User: The target is riboflavin kinase from Candidatus Thermoplasmatota.

Target sequence: MILEGVVVSGLGRGGHFLSIPHYRRLLSEITGFEPYPGTLNVLVGRDRALSAVLRGLRIPEAVVDGRTYGGAWLAPVEIVGNPEIPAWAILPDRSAHPDQLEIISDRNLRRALGLRDGDRILLRVKSI

Starting nanobody, numbered sequentially along the chain: QVQLVESGGGLVQAGGSLRLSCAASGITSRLVVAAWYRQDPGKQRALVARIIYDDSIKYDDSVKGRFTISRDNAKNTVHLQMNSLKPEDTAVYYCNAIELLTLEKYWGQGTQVTVSS

Predicted structure:
């Protein structure tokens, strides 16, 4: 599956799971990289966002240190044209923007790819 | 109930080989992460080798070229082939895994590896 998306500004809330040590450690073990503490937000549309991640991993709701955290879907993606850059797409269960995917990597993707808001990006959804 | 059971440890002379095995039972999906850790007395467990969902592998630098991690998805087993063993490799070795559908992390009971000079 190939997704075309539009780079959009995050609300400063992207990568919420990356701020929680338990989930950050789990993500680093699963992805094989240390996540950069930030996401690239990509507008792809609600139906495409769901289709992209339903073949991936499910993080269920959890209680961590007495607080309840919502779950998410995750899938590995290839950045078309830059297959060496590791990336995963995240769709939180209660996202304010369910038509967007949050892309994580080992680096700042905007800087690494020279991306600005409104730029188009192609993502290939990888199988687990 | 998921269980990881290690086997294949024991006493071996320096320069020898051992093959550690870890059998996973009670899983309902495949493992997205499988790994071997070691523990020295008084220390925390340290990663020796890890294989993830796309078969990418990470080794600790001290074992590169001597140890090989592998898995058999049909048998739900994980292996560590340990060649050219040194006395410094003496430790308790633990199997570790993360299951796909639950993302639950599991540990085995450990198996002793002792390398005599």
């Amino acid at each position: 599956m190939i997704l075309e998306g539009v780079v959009v500004s995050g609300l400063g809330r992207g990568g919420h799971f990356l701020s929680i040590p338990h989930y950050r450690r789990l993500l680093s073990e699963i992805t094989g990289f240390e996540p950069y503490p930030g996401t690239l937000n990509v507008l792809v549309g609600r139906d495409r966002a769901l289709s992209a991640v339903l073949r991936g991993l499910r993080i269920p709701e959890a209680v961590v240190d007495g607080r309840t955290y919502g779950g998410a879907w995750l899938a590995p993606v290839e950045i078309v044209g830059n297959p060496e850059i590791p990336a995963w797409a995240i769709l939180p269960d209660r996202s304010a923007h369910p038509d967007q995917l949050e892309i994580i990597s080992d680096r700042n993707l905007r800087r690494a790819l020279g991306l600005r808001d409104g730029d188009r990006i192609l993502l290939r959804v990888k199988s687990i | 109930q998921v269980q990881l059971v290690e086997s294949g440890g024991g006493l071996v002379q320096a320069g020898g080989s051992l093959r550690l095995s870890c059998a996973a039972s009670g899983i309902t999906s495949r493992l997205v992460v499988a790994a071997w850790y070691r523990q020295d007395p008084g220390k925390q467990r340290a990663l020796v080798a890890r294989i993830i969902y796309d078969d990418s592998i990470k080794y600790d630098d001290s074992v590169k070229g001597r140890f090989t991690i592998s898995r058999d998805n049909a048998k739900n087993t994980v292996h560590l082939q340990m060649n050219s063993l040194k006395p410094e490799d003496t430790a308790v070795y633990y199997c570790n895994a993360i299951e796909l559908l639950t993302l639950e992390k599991y540990w085995g009971q450990g198996t002793q590896v002792t390398v005599s000079s």

Expert: All the structures and outcomes discussed here are computed predictions that no measurement has verified.

User: In the first step, does Y53R give the nanobody better affinity than the starting design has?

Expert: No, predicted affinity is far poorer. Tyr53, in CDR2, rests against the target's Pro76, Trp88 and Ile128, and with arginine the model finds no reliable placement for the binder. A flexible, charged side chain probably suits this hydrophobic patch less well than an aromatic ring. The starting design remains the template, the best so far.

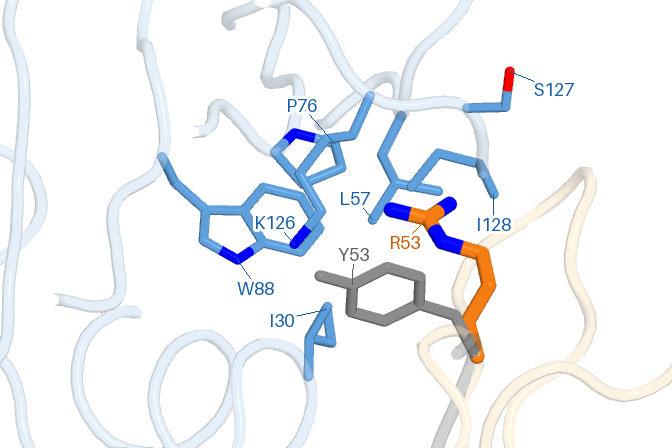
Y53R laid onto the earlier pose near the target's Pro76, Trp88 and Ile128, with the old side chain gray, the new one orange and target residues blue. Throughout, dashed lines are the polar contacts of just the one model drawn; some don't hold up in repeat predictions, and the text doesn't count them.

User: Does the pair R30S and I52T impair binding?

Expert: Yes, modelled binding is badly impaired. In the template, Arg30 of CDR1 lies against the target's Ile128 and hydrogen-bonds to its backbone, while Ile52 of CDR2 grazes the target from Glu29 to Gly32. The variant has no dependable pose. Serine may be too short to reach Ile128, but either replacement could be responsible, and neither is kept.

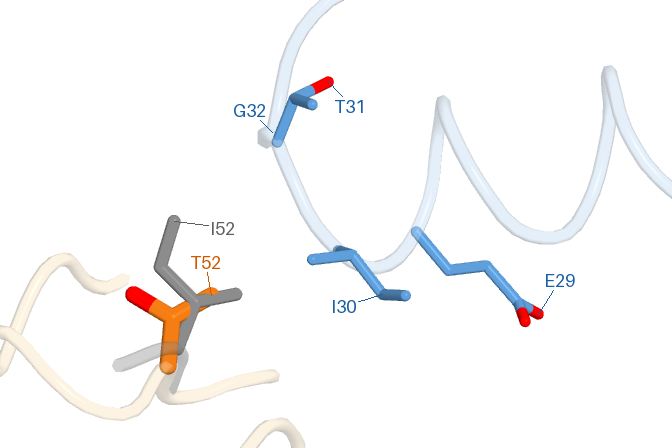
I52T laid onto the earlier pose, beside target residues Glu29 to Gly32.

User: Is Y53W with L100K favourable or unfavourable?

Expert: Strongly favourable, by prediction. Trp53 keeps tyrosine's contacts with the target's Pro76, Trp88 and Ile128 and adds a hydrogen bond to the backbone of Ile30. In CDR3, Lys100 lies against the target's Leu57 and Ile128 as leucine did, and also hydrogen-bonds to the Ile128 backbone. The binder's Val32 now meets Ile128 too.

Both new side chains combine a nonpolar surface with a hydrogen-bond donor, which may explain the gain, though their shares cannot be separated. This becomes the template.

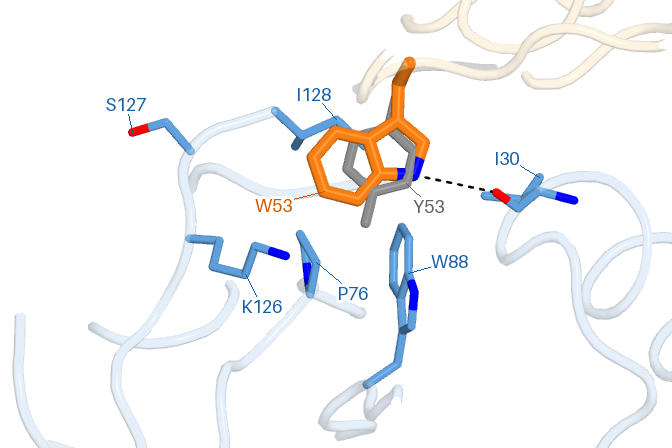
Y53W with the target's Ile30, Pro76, Trp88 and Ile128.

User: Would R30K with W53Q strengthen the grip?

Expert: No, the predicted grip is much weaker, with no convincing pose. The binder's Arg30 only brushes the target's Ile128 by now, whereas Trp53 covers the Pro76 and Trp88 patch. Trading that ring for a smaller, polar glutamine is the likelier cause, although it is not tested alone. The template stands.

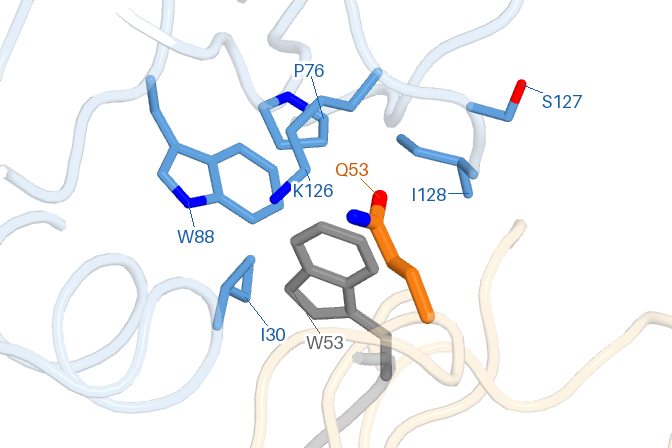
W53Q near the target's Ile30, Pro76, Trp88 and Ile128.

User: Does I52E improve on the template's affinity?

Expert: No, computed affinity is far poorer. Isoleucine skims the target from Glu29 to Gly32, while glutamate skims only Gly32. The binder's Arg50 gains a hydrogen bond to the Glu29 backbone, and Trp53 reaches the target's Thr31 and Lys126. However, Val32 loses the target's Ile128, Val33 loses its Ile30, and Trp53 loses its hydrogen bond. A negative charge near the target's Glu29 may be what unsettles these neighbours. Ile52 stays.

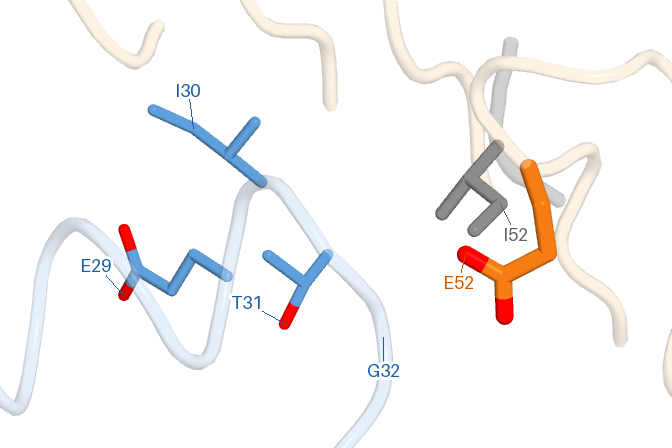
I52E beside the target's Glu29, Ile30, Thr31 and Gly32.

User: Does R50D with I52V impair binding?

Expert: Yes, severely in the model, which cannot place the variant with confidence. Both CDR2 residues touch the target only lightly, Arg50 at Glu29 and Ile52 from Glu29 to Gly32, so lost contacts explain little. Aspartate reverses the charge beside Glu29 and plausibly repels it, though the shorter valine may contribute. Both replacements are dropped.

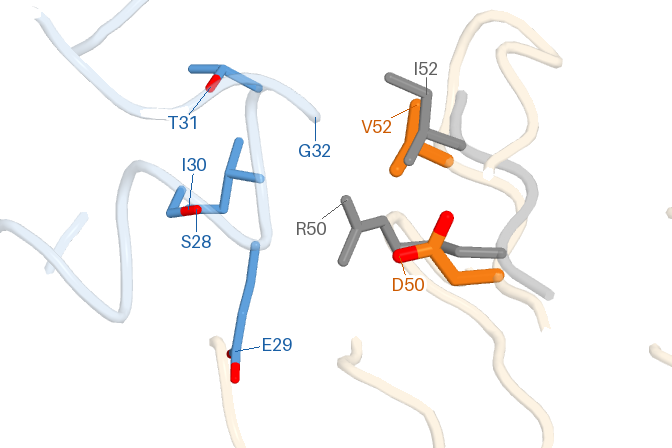
R50D and I52V near target residues Ser28 to Gly32.

User: Is V33S favourable or unfavourable?

Expert: The prediction is favourable. Val33, in CDR1, leans on the target's Ile30, whereas serine hydrogen-bonds to the backbone of Glu29. The binder's Arg50 settles against Glu29 and its Ile52 against Thr31, although Trp53 gives up its bond to the target's Ile30 and Lys100 its nonpolar contact with Ile128. A small hydroxyl-bearing side chain seems to let the binder sit snugly on this target helix. Ser33 joins the template.

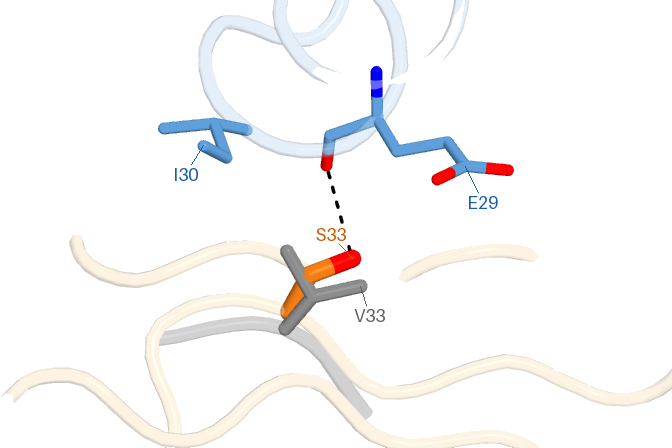
V33S beside the target's Glu29 and Ile30.

User: Would S33H with I98K strengthen the grip?

Expert: No, the modelled grip weakens greatly. Lys98, in CDR3, turns isoleucine's simple contact with the target's Glu29 into a salt bridge, but His33 hardly reaches Glu29 and loses serine's hydrogen bond. The binder's Arg50 and Ile52 loosen from the helix, Val32 meets the target's Leu57, and Lys100 trades its bond to Ile128 for backbone bonds with the target's Arg55 and Arg58. The new salt bridge apparently cannot offset this rearrangement, so the template is unchanged.

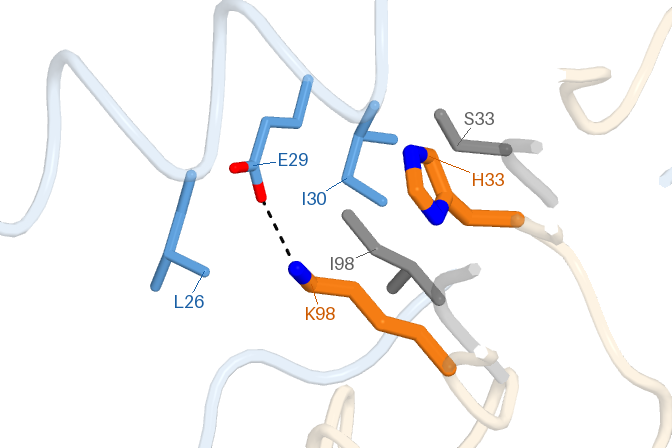
S33H and I98K with the target's Leu26, Glu29 and Ile30.

User: Does I98Y with L101A give better affinity than the template?

Expert: Yes, predicted affinity is better. Ile98 meets only the target's Glu29, while tyrosine spreads across Leu26, Glu29 and Ile30 and hydrogen-bonds to Glu29. The binder's framework Tyr37 also bonds to Glu29, Ser33 meets the target's Ile30, and Lys100 returns against Ile128. Neither leucine nor alanine at binder position 101 holds a lasting contact, so tyrosine is the likelier source of the gain, though it is not isolated. Both enter the template.

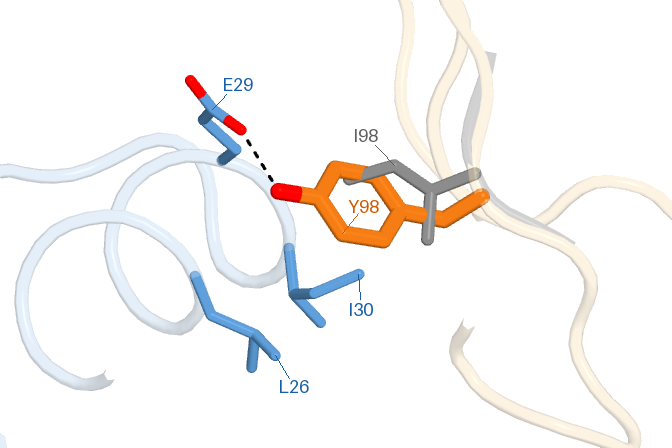
I98Y with the target's Leu26, Glu29 and Ile30.

User: Does I52L with Y98D impair binding?

Expert: Yes, it is predicted to suffer greatly, and no trustworthy pose emerges. Aspartate removes Tyr98's broad contact with the target helix and brings a like charge toward Glu29. That seems the main trouble, but leucine could also disturb the fit of the binder's Ile52 against the target's Gly32. Neither is carried forward.

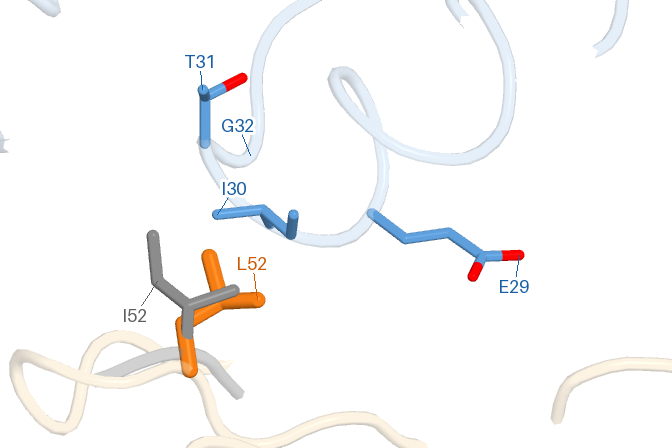
I52L next to target residues Glu29 to Gly32.

User: Is W53S favourable or unfavourable?

Expert: It is computed to be very unfavourable. Trp53 spans the target's Pro76, Trp88, Lys126 and Ile128, and with serine the binder has no settled position. Because this replacement comes alone, it is good evidence that the design depends on the large ring, probably for the surface it buries. Trp53 stays.

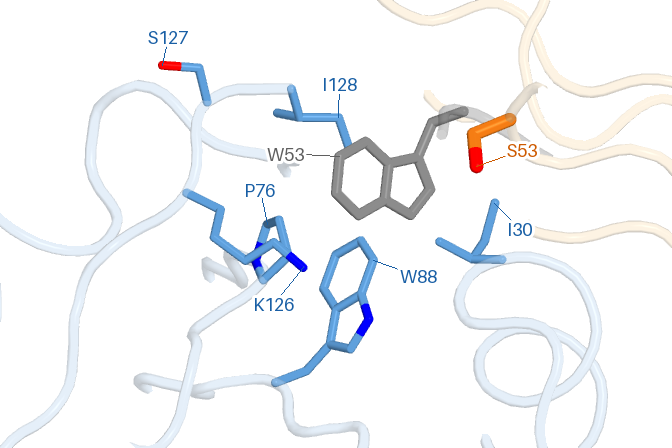
W53S laid onto the earlier pose, near the target's Pro76, Trp88, Lys126 and Ile128.

User: Would R30L with Y98D strengthen the grip?

Expert: No, the expected grip is far weaker, again without a credible pose. The binder's Arg30 has only a glancing contact with the target's Ile128, while Tyr98 engages Leu26, Glu29 and Ile30. Both variants carrying Asp98 fare alike with different partner replacements, which points toward the aspartate without proving it. The template holds.

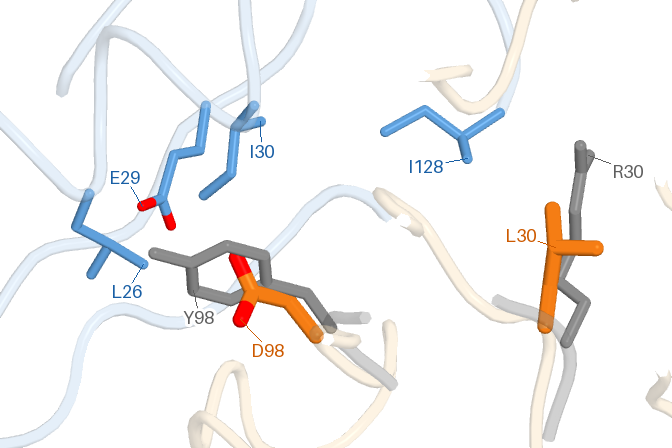
R30L and Y98D with the target's Leu26, Glu29, Ile30 and Ile128.

User: Does V32M with W53I give better affinity than the template?

Expert: No, modelled affinity is poorer. In the template, Val32 of CDR1 touches the target's Ile128 and Trp53 covers the Pro76 and Trp88 patch. The variant binds in a different pose, with Met32 against the target's Leu113 and Ile53 against Leu113 and Gly114. Both replacements are hydrophobic, so shape as well as nonpolar character may matter at the original site. They are set aside.

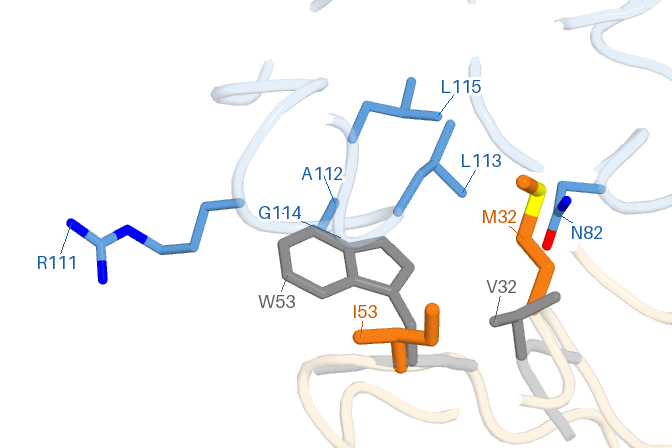
V32M and W53I near the target's Leu113 and Gly114, with the old binder laid onto the new pose.

User: Does R50K with W53F impair binding?

Expert: Yes, predicted binding is heavily impaired. Arg50 lies along the target's Glu29 and forms a salt bridge with it, whereas lysine scarcely reaches it. Phe53 keeps the target's Trp88 but shifts from Pro76, Lys126 and Ile128 toward Ile30 and Leu57. The binder's Arg30 bonds to the Ile128 backbone and Asp54 meets Pro76, yet Ser33 and Tyr37 lose their hold on the helix. Keeping the charge and an aromatic ring seems insufficient, though either replacement may be at fault. The template remains.

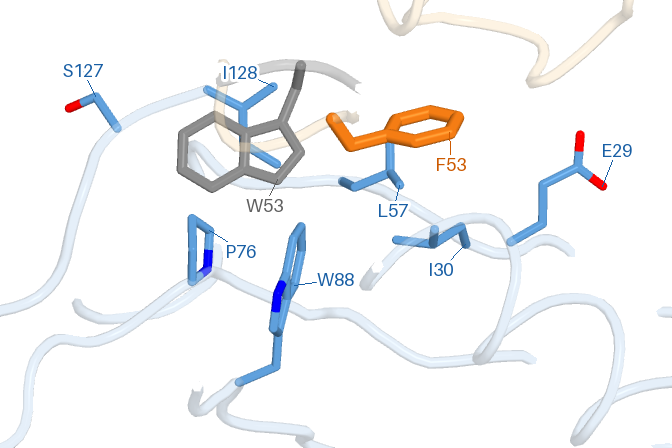
W53F among the target's Ile30, Leu57, Pro76, Trp88 and Ile128.

User: Is Y98S with T102V favourable or unfavourable?

Expert: Very unfavourable in the model, which leaves the pose uncertain. Thr102, in CDR3, only brushes the target's Arg58 and Pro60, so the larger loss is probably Tyr98. Serine keeps a hydroxyl but lacks the ring and the reach to cover the target's Leu26, Glu29 and Ile30. Neither replacement is retained.

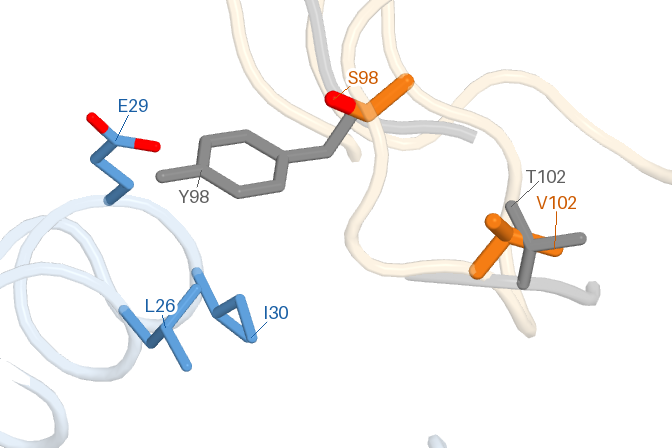
The Y98S and T102V variant near the target's Leu26, Glu29 and Ile30.

User: Would S33R with T102I strengthen the grip?

Expert: No, the predicted grip weakens. Arg33 keeps serine's bond to the backbone of the target's Glu29 and lies against that residue instead of Ile30, but the binder's Tyr37 and Arg50 lose their interactions with Glu29. Elsewhere, Ile102 makes firmer contact than threonine with the target's Pro60, Leu103 gains a backbone bond with Arg58, and Val32 meets Leu57. The long arginine may crowd out Glu29's other partners, although the replacements are not tested separately. The template is kept.

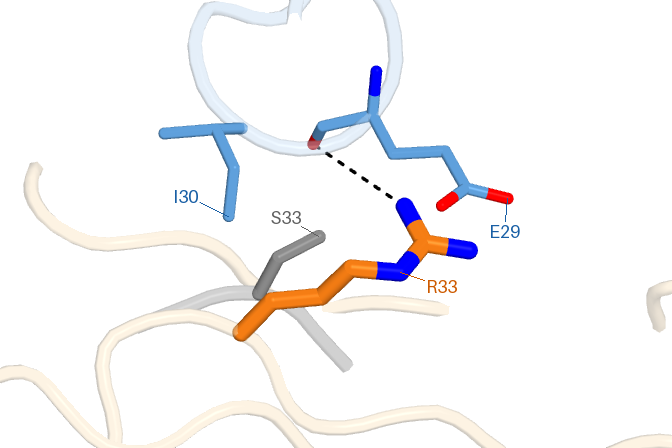
S33R beside the target's Glu29 and Ile30.

User: Which design is best overall, and what does this target want from a binder?

Expert: The best carries V33S, Y53W, I98Y, L100K and L101A. It is predicted to bind far better than the start, with a confidently modelled interface.

Final sequence: QVQLVESGGGLVQAGGSLRLSCAASGITSRLVSAAWYRQDPGKQRALVARIIWDDSIKYDDSVKGRFTISRDNAKNTVHLQMNSLKPEDTAVYYCNAYEKATLEKYWGQGTQVTVSS

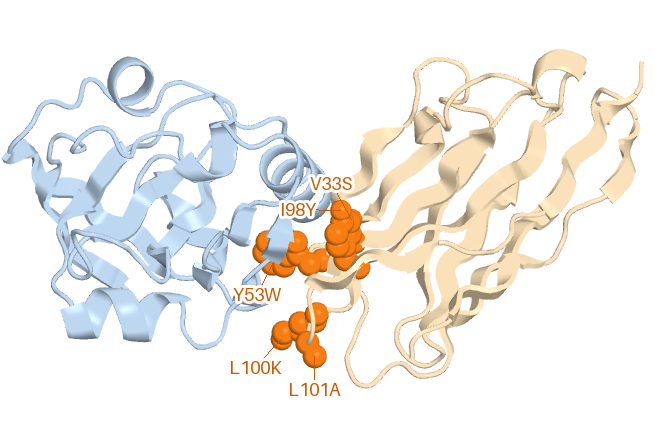
The whole final complex, with the target pale blue, the binder pale orange and the side chains that differ from the start as orange spheres.

The predictions favour a large aromatic at binder position 53, with tryptophan covering the target's Pro76, Trp88, Lys126 and Ile128. They also favour surrounding the target's Glu29 with complementary partners: Arg50 and Lys105 for salt bridges, Tyr37 and Tyr98 for hydrogen bonds, and a small Ser33 for its backbone.

Nonpolar contacts complete the modelled interface. The rings and chains of Tyr98 and Leu103 cover the target's Leu26 and Ile30, with Leu103 extending along Leu57 to Ile59. The binder's Ile52 fits against the target's Gly32 and its Val32 against Ile128, while Lys100 rests on Leu57 and Ile128 and bonds to the latter's backbone.

The predictions argue against small or charged residues at binder position 53 and acidic ones at 52. With less certainty, since these replacements come in pairs, they also disfavour acids at 50 and 98, losing the ring at 98, and bulky side chains at 33.